Editing a minibinder against a plastocyanin/azurin family protein

The target is a plastocyanin/azurin family copper-binding protein from Halovivax sp. TS33, possibly just one domain of it: MESRRYALRTIAVAALGGIAGCQGLAGQGSTNDEVDIRAGPRGHLEYDPEELTVSVGDTVVWGFPSENHNVCCVPADSDLADLPAGTEPFASYGDGEPLETVESGETYEHTFDVPGTYVYVCTPHEGAGMTGTVEVRDPAE

Starting minibinder: SRRERRRELRRFLMDYLDEREDEPLPTPEELERYLRREGGDRARERYEIRSFEEFANFVEPILNYYRYRRYLRRR

Modelled complex:
Amino acid sequence: MESRRYALRTIAVAALGGIAGCQGLAGQGSTNDEVDIRAGPRGHLEYDPEELTVSVGDTVVWGFPSENHNVCCVPADSDLADLPAGTEPFASYGDGEPLETVESGETYEHTFDVPGTYVYVCTPHEGAGMTGTVEVRDPAE
Amino acid sequence: SRRERRRELRRFLMDYLDEREDEPLPTPEELERYLRREGGDRARERYEIRSFEEFANFVEPILNYYRYRRYLRRR
Repeated sequence: MESRRYALRTIAVAALGGIAGCQGLAGQGSTNDEVDIRAGPRGHLEYDPEELTVSVGDTVVWGFPSENHNVCCVPADSDLADLPAGTEPFASYGDGEPLETVESGETYEHTFDVPGTYVYVCTPHEGAGMTGTVEVRDPAE
Repeated sequence: SRRERRRELRRFLMDYLDEREDEPLPTPEELERYLRREGGDRARERYEIRSFEEFANFVEPILNYYRYRRYLRRR
């Protein structure tokens, strides 16, 4: 039977194990070590890094050090969002909630299985230029 | 819960703004007045919003979204 391992196991905020030594609390350190992109660092309207290159099969973790940010790679929700043909859109929010933001201190993850260029936005701040890019490379090419 | 009530308020305000695409975007003050007219003097309490400053911060992402969408539509 497939396990009942759900999104509640997105304990990236409280994950244990290889703490980077930045914090004395296990969950705090694991969150910092597992974050690949920060949305809104120090309250700036940006993703840091703005461009990230990964390999097919990699999981990217967004951290949210400030409030009022999200991740949108859904062309129906943003004209700036773009992804390779035939891939499924993804977002940190559920269907019908394109302006819902991620709570500060939480994370969002996505695993990239199709090579290509993904352009995503922060829907509340796309007019301010808060966009990001993930380049997914197929190492066999 | 507070999150669920905030989602309800967001949808209400987005429906309001969607219906008025050809009108200037309201200010946060104008949106609060609208909310009070529709929900009464205690409307903020229903959504657990304790001040105008908290209301303004809540609606800022919504107004930003519509401002940008309207800009793109007119290009």

All structures and binding outcomes here are computational predictions, not measurements.

Round 1. N64Q and Y65L, both in the binder's helix 4, together diminish predicted binding sharply. Originally N64 grazes target P124 and H125, while Y65 rests against target L99. The variant has no reliable pose, so its contacts can't be read, and the loss can't be assigned to either edit.

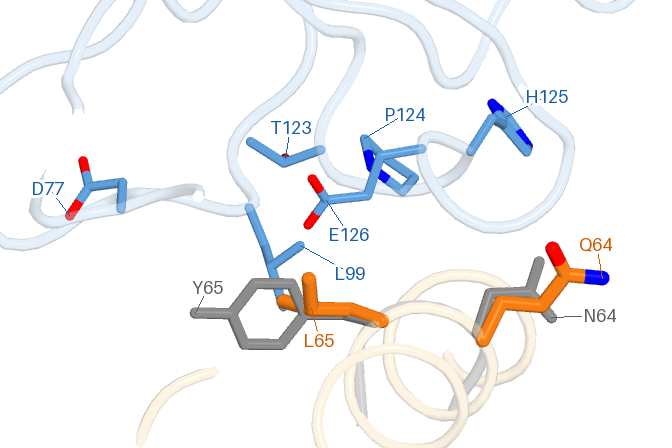
N64Q and Y65L overlaid on the earlier pose near target L99, P124 and H125, with old side chains gray, new ones orange and target residues blue. The close-ups each come from a single predicted structure, whose polar contacts are dashed; the text goes by what most predictions agree on, which may be fewer bonds.

Round 2. P61I with R69A, again in helix 4, gives a poorer predicted binder than the starting design. P61 sits against target N68 and P124, R69 has no lasting contact, and the variant's placement is uncertain. Proline's compact ring may fit better than branched isoleucine, but the edits aren't tested separately.

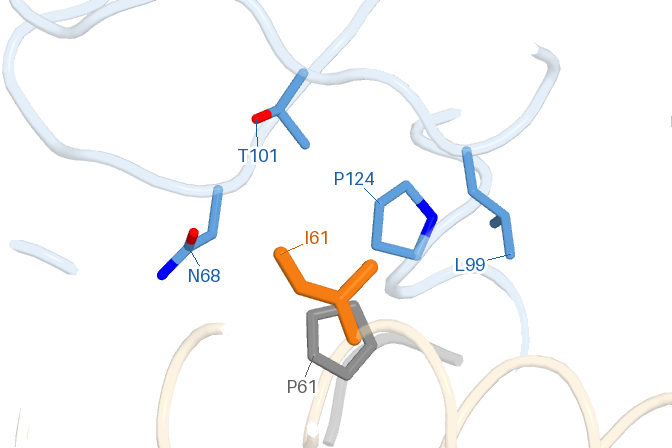
P61I beside target N68, L99, T101 and P124.

Round 3. Y65K is predicted to boost binding greatly. Lysine keeps tyrosine's contact with target L99 and adds a salt bridge to E126 and a hydrogen bond to the D77 backbone. It probably suits this spot because its hydrocarbon stem can cover leucine while its positive tip reaches an acidic patch. Elsewhere, binder R3 gains a salt bridge to target E100, and binder N57 gains hydrogen bonds to target E67 and N68. This becomes the best design so far.

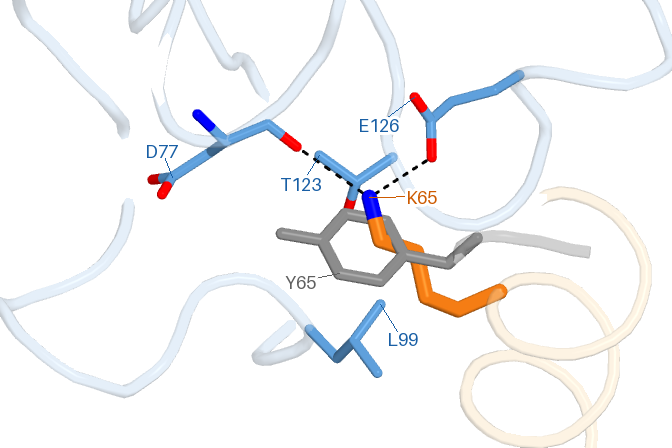
Y65K among target D77, L99, T123 and E126.

Round 4. With N57S in helix 4, the modelled interaction gets weaker. Serine retains asparagine's hydrogen bonds to target E67 and N68, including the backbone one, so the local contacts don't explain the drop. Farther away, binder R11 loses its salt bridge to target E97, which may be incidental.

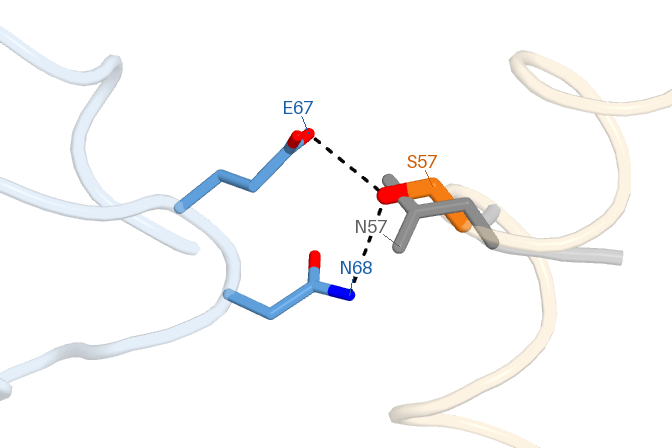
N57S next to target E67 and N68.

Round 5. R7K, in helix 1, leaves predicted binding about the same. Either long, positive side chain lies against target E97. Binder N57 loses a hydrogen bond to target N68 at no evident cost, and the edit isn't kept.

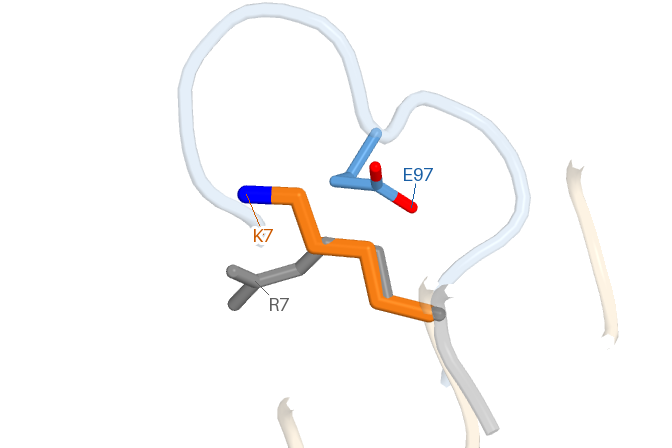
R7K alongside target E97.

Round 6. R7K returns together with N64A, and predicted binding is improved. K7 still leans on target E97. Alanine gives up N64's hydrogen bond to the target P124 backbone and only brushes P124 and H125, but binder E60 gains a hydrogen bond to H125 and binder P61 now meets target T101. Since R7K alone is neutral, N64A is the likelier cause, perhaps because a small, helix-friendly residue lets helix 4 settle against the target. Both edits carry forward.

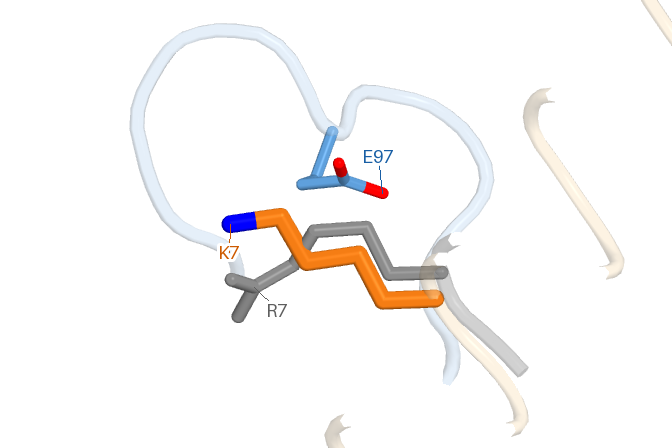
R7K, one of this round's edits, beside target E97.

Round 7. N57I makes a better predicted binder. The backbone hydrogen bond to target N68 survives, and isoleucine adds packing against target E67. Given the serine result, side-chain bulk here seems more useful than hydrogen bonding, plausibly because it covers glutamate's nonpolar stem. The edit joins the best design so far.

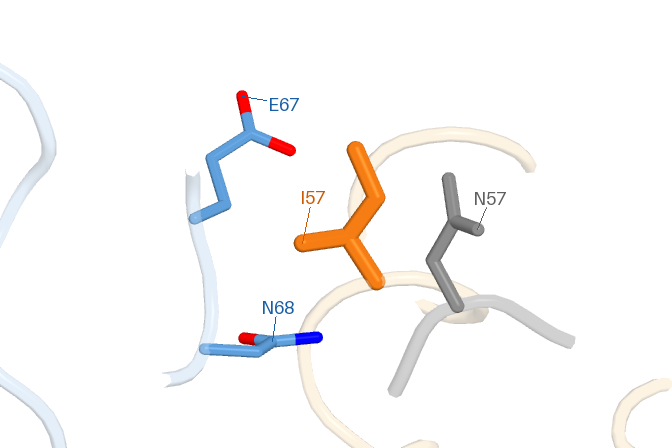
N57I with target E67 and N68.

Round 8. After E48G, predicted binding is essentially unchanged. This position lies in a binder loop, where neither glutamate nor glycine makes lasting contact with the target. E48 stays.

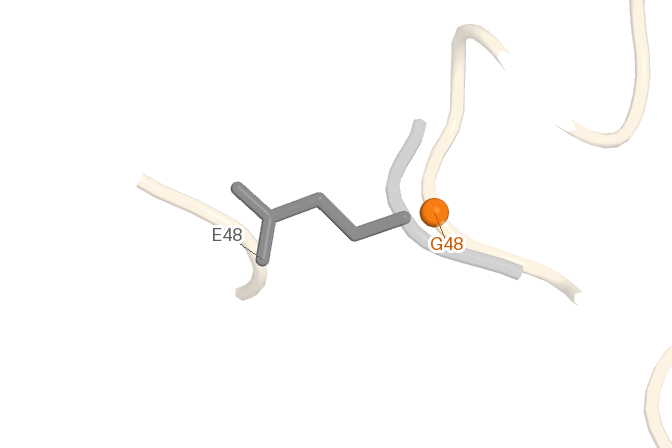
E48G, with no target residue close enough to draw.

Round 9. R2Y is predicted to diminish binding severely. R2, at the start of helix 1, forms a salt bridge with target E103, whereas the variant can't be placed with confidence. Uncharged tyrosine can't supply that pairing, which suggests the charge matters even this near the chain's end.

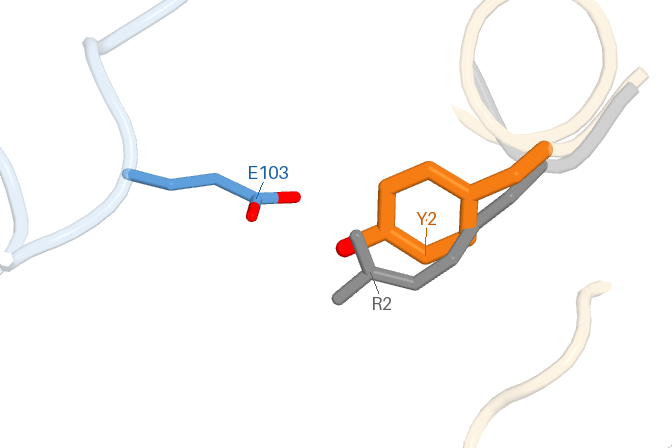
R2Y overlaid on the earlier pose by target E103.

Round 10. The modelled interaction gets much weaker with E60M. In helix 4, E60 hydrogen-bonds to target N68 and H125, while the methionine variant has no dependable pose. Methionine has similar reach but is a poor hydrogen-bond acceptor, so losing the carboxylate is the likely problem.

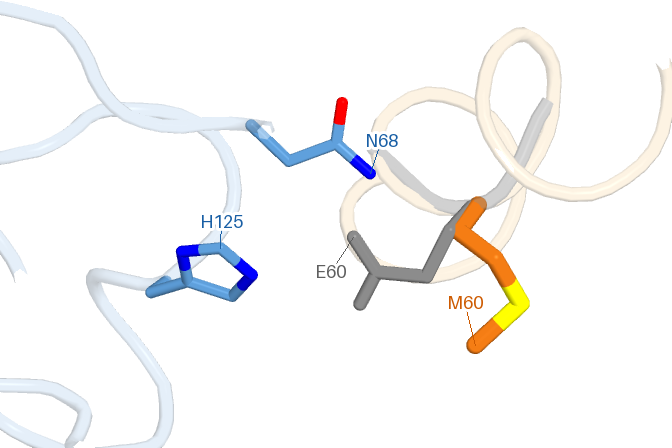
E60M overlaid on the earlier pose near target N68 and H125.

Round 11. Combining R11E and E60R, predicted binding is greatly reduced. Beforehand, R11 in helix 1 pairs with target E97, and E60 bonds to target N68 and H125; afterwards the pose is uncertain. One charge reversal would put an acid beside an acid, and the other replaces a hydrogen-bond acceptor with a donor. Either could be responsible.

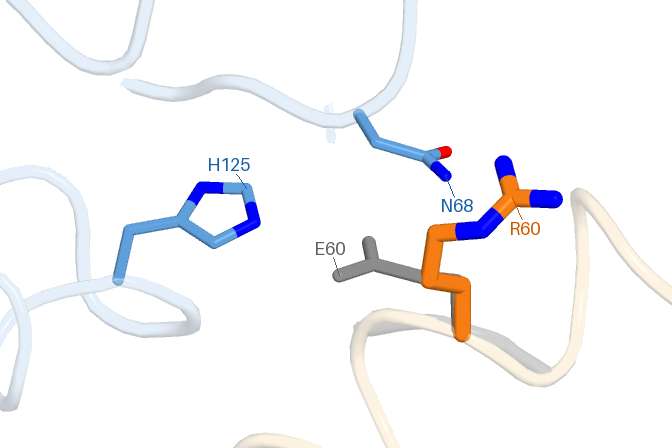
E60R overlaid on the earlier pose beside target N68 and H125.

Round 12. I62D yields a far poorer predicted binder, with no trustworthy pose. I62 makes only glancing contact with target L99, too little to explain such a loss. Aspartate may destabilize helix 4 or the binder's own packing, or be unwelcome near this acidic surface.

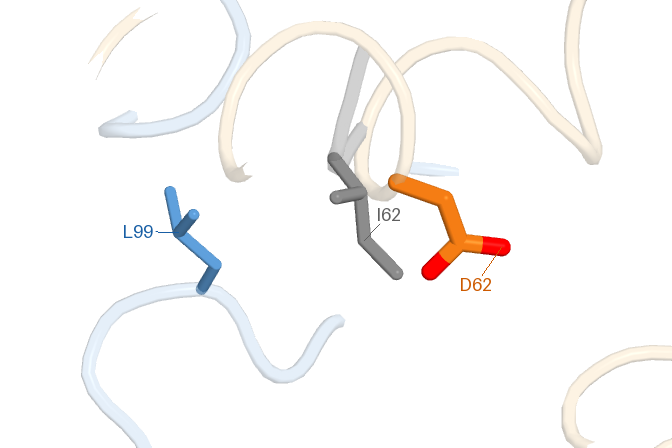
I62D near target L99.

Round 13. R11K makes little difference to predicted binding. Lysine keeps the positive charge but has no steady contact in place of arginine's salt bridge to target E97. That bridge looks dispensable, possibly because binder R10 also pairs with E97. R11 stays.

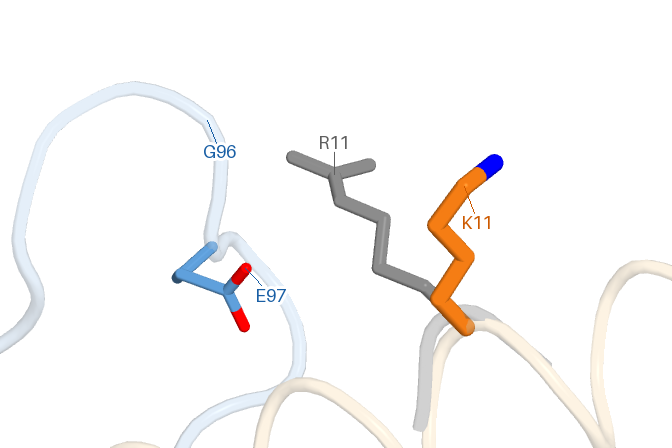
R11K near target G96 and E97.

Round 14. With E60Y, predicted binding is reduced by a wide margin, and no reliable pose emerges. Tyrosine can hydrogen-bond, but its bulky neutral ring is presumably a poor substitute for the carboxylate that engages target N68 and H125.

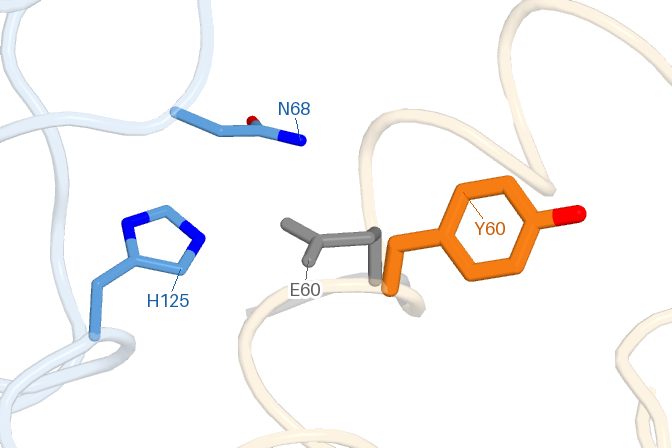
E60Y overlaid on the earlier pose at target N68 and H125.

Round 15. R10K plus E60T makes the modelled interaction much weaker, leaving the pose undetermined. R10, in helix 1, normally forms a salt bridge with target E97 and lies across L99 and E100. Threonine at 60 is shorter than glutamate and uncharged, so it may fail to hold target N68 and H125. The other E60 results make it a suspect, but R10K's share is unknown.

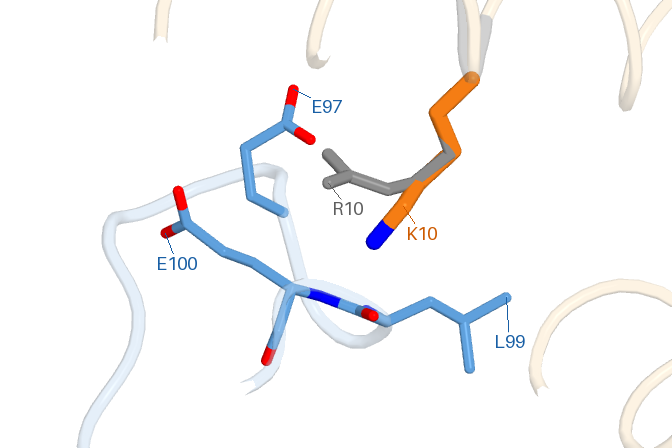
R10K overlaid on the earlier pose among target E97, L99 and E100.

Round 16. Reverting with K7R leaves predicted binding roughly level. Arginine keeps the packing against target E97 and adds a salt bridge to it, without apparent benefit. As in round 5, the two residues look interchangeable, and K7 stays.

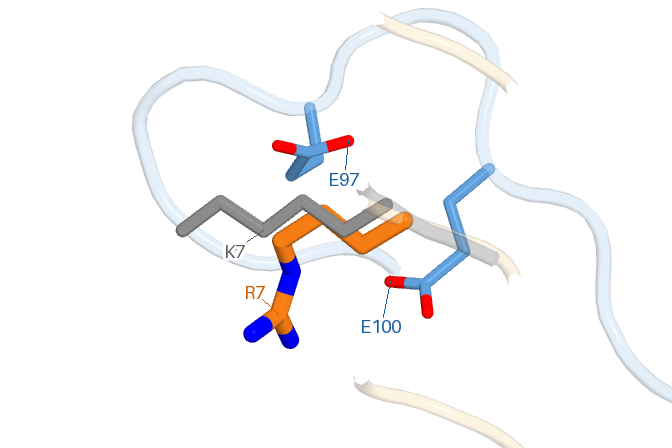
K7R beside target E97 and E100.

Round 17. K65G is predicted to diminish binding drastically. Glycine has no side chain to replace lysine's packing on target L99 or its salt bridge to E126, and the variant has no convincing pose. Glycine's flexibility may also loosen helix 4.

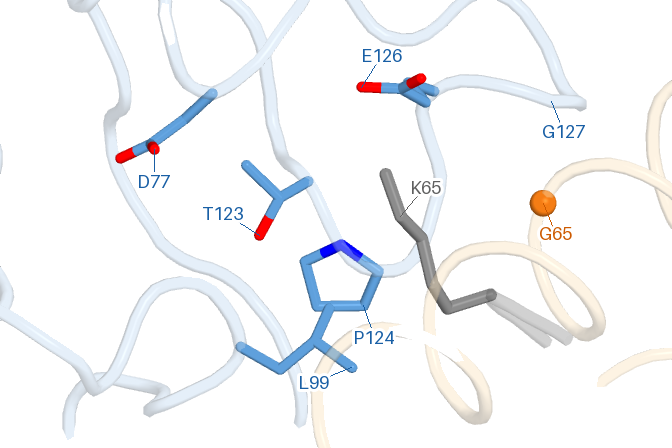
K65G near target D77, L99 and E126.

Round 18. For R11H, predicted binding is about unchanged. Histidine trades the salt bridge to target E97 for a hydrogen bond to the same residue, again suggesting that arginine isn't essential here. The edit isn't kept.

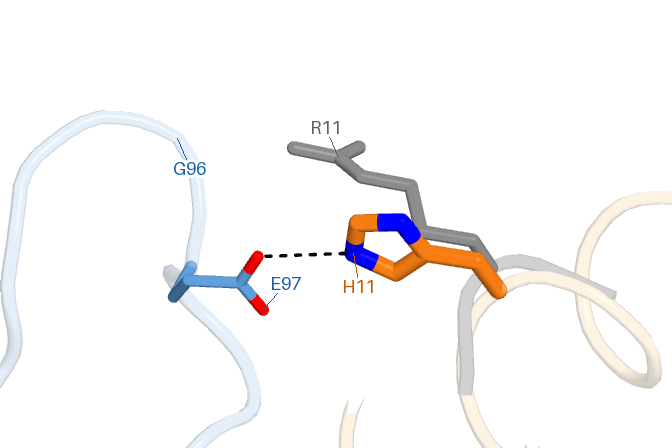
R11H next to target G96 and E97.

The best design overall comes from round 7 and carries R7K, N57I, N64A and Y65K. It is a far better predicted binder than the start, with a confidently modelled interface.

Final sequence: SRRERRKELRRFLMDYLDEREDEPLPTPEELERYLRREGGDRARERYEIRSFEEFAIFVEPILAKYRYRRYLRRR

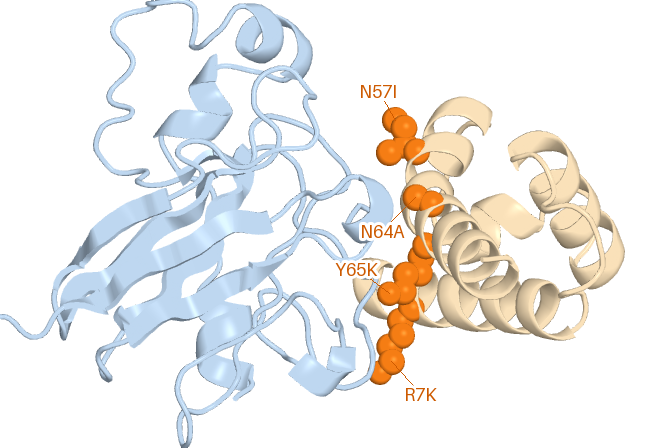
The final complex, with the target pale blue, the binder pale orange and side chains changed from the start as orange spheres.

Against this target, the predictions favor a positively charged helix 1 facing the acidic loop residues E97, E100 and E103. Keep binder R2 for target E103. Binder R3 and R10 also form salt bridges, and R10 and M14 cover target L99, though none of these is tested alone. Position 7 accepts lysine or arginine, and position 11 also accepts histidine.

On helix 4, the predictions favor lysine at 65 to span target L99 and E126, glutamate at 60 for N68 and H125, isoleucine at 57 against E67, and probably a small residue at 64. Binder P61 rests on target N68, T101 and P124, and binder Y68 on E126 and G127. Avoid replacing E60, putting tyrosine at 2, shrinking 57 to serine, swapping I62 for aspartate or stripping 65 down to glycine, as each goes with weaker predicted binding.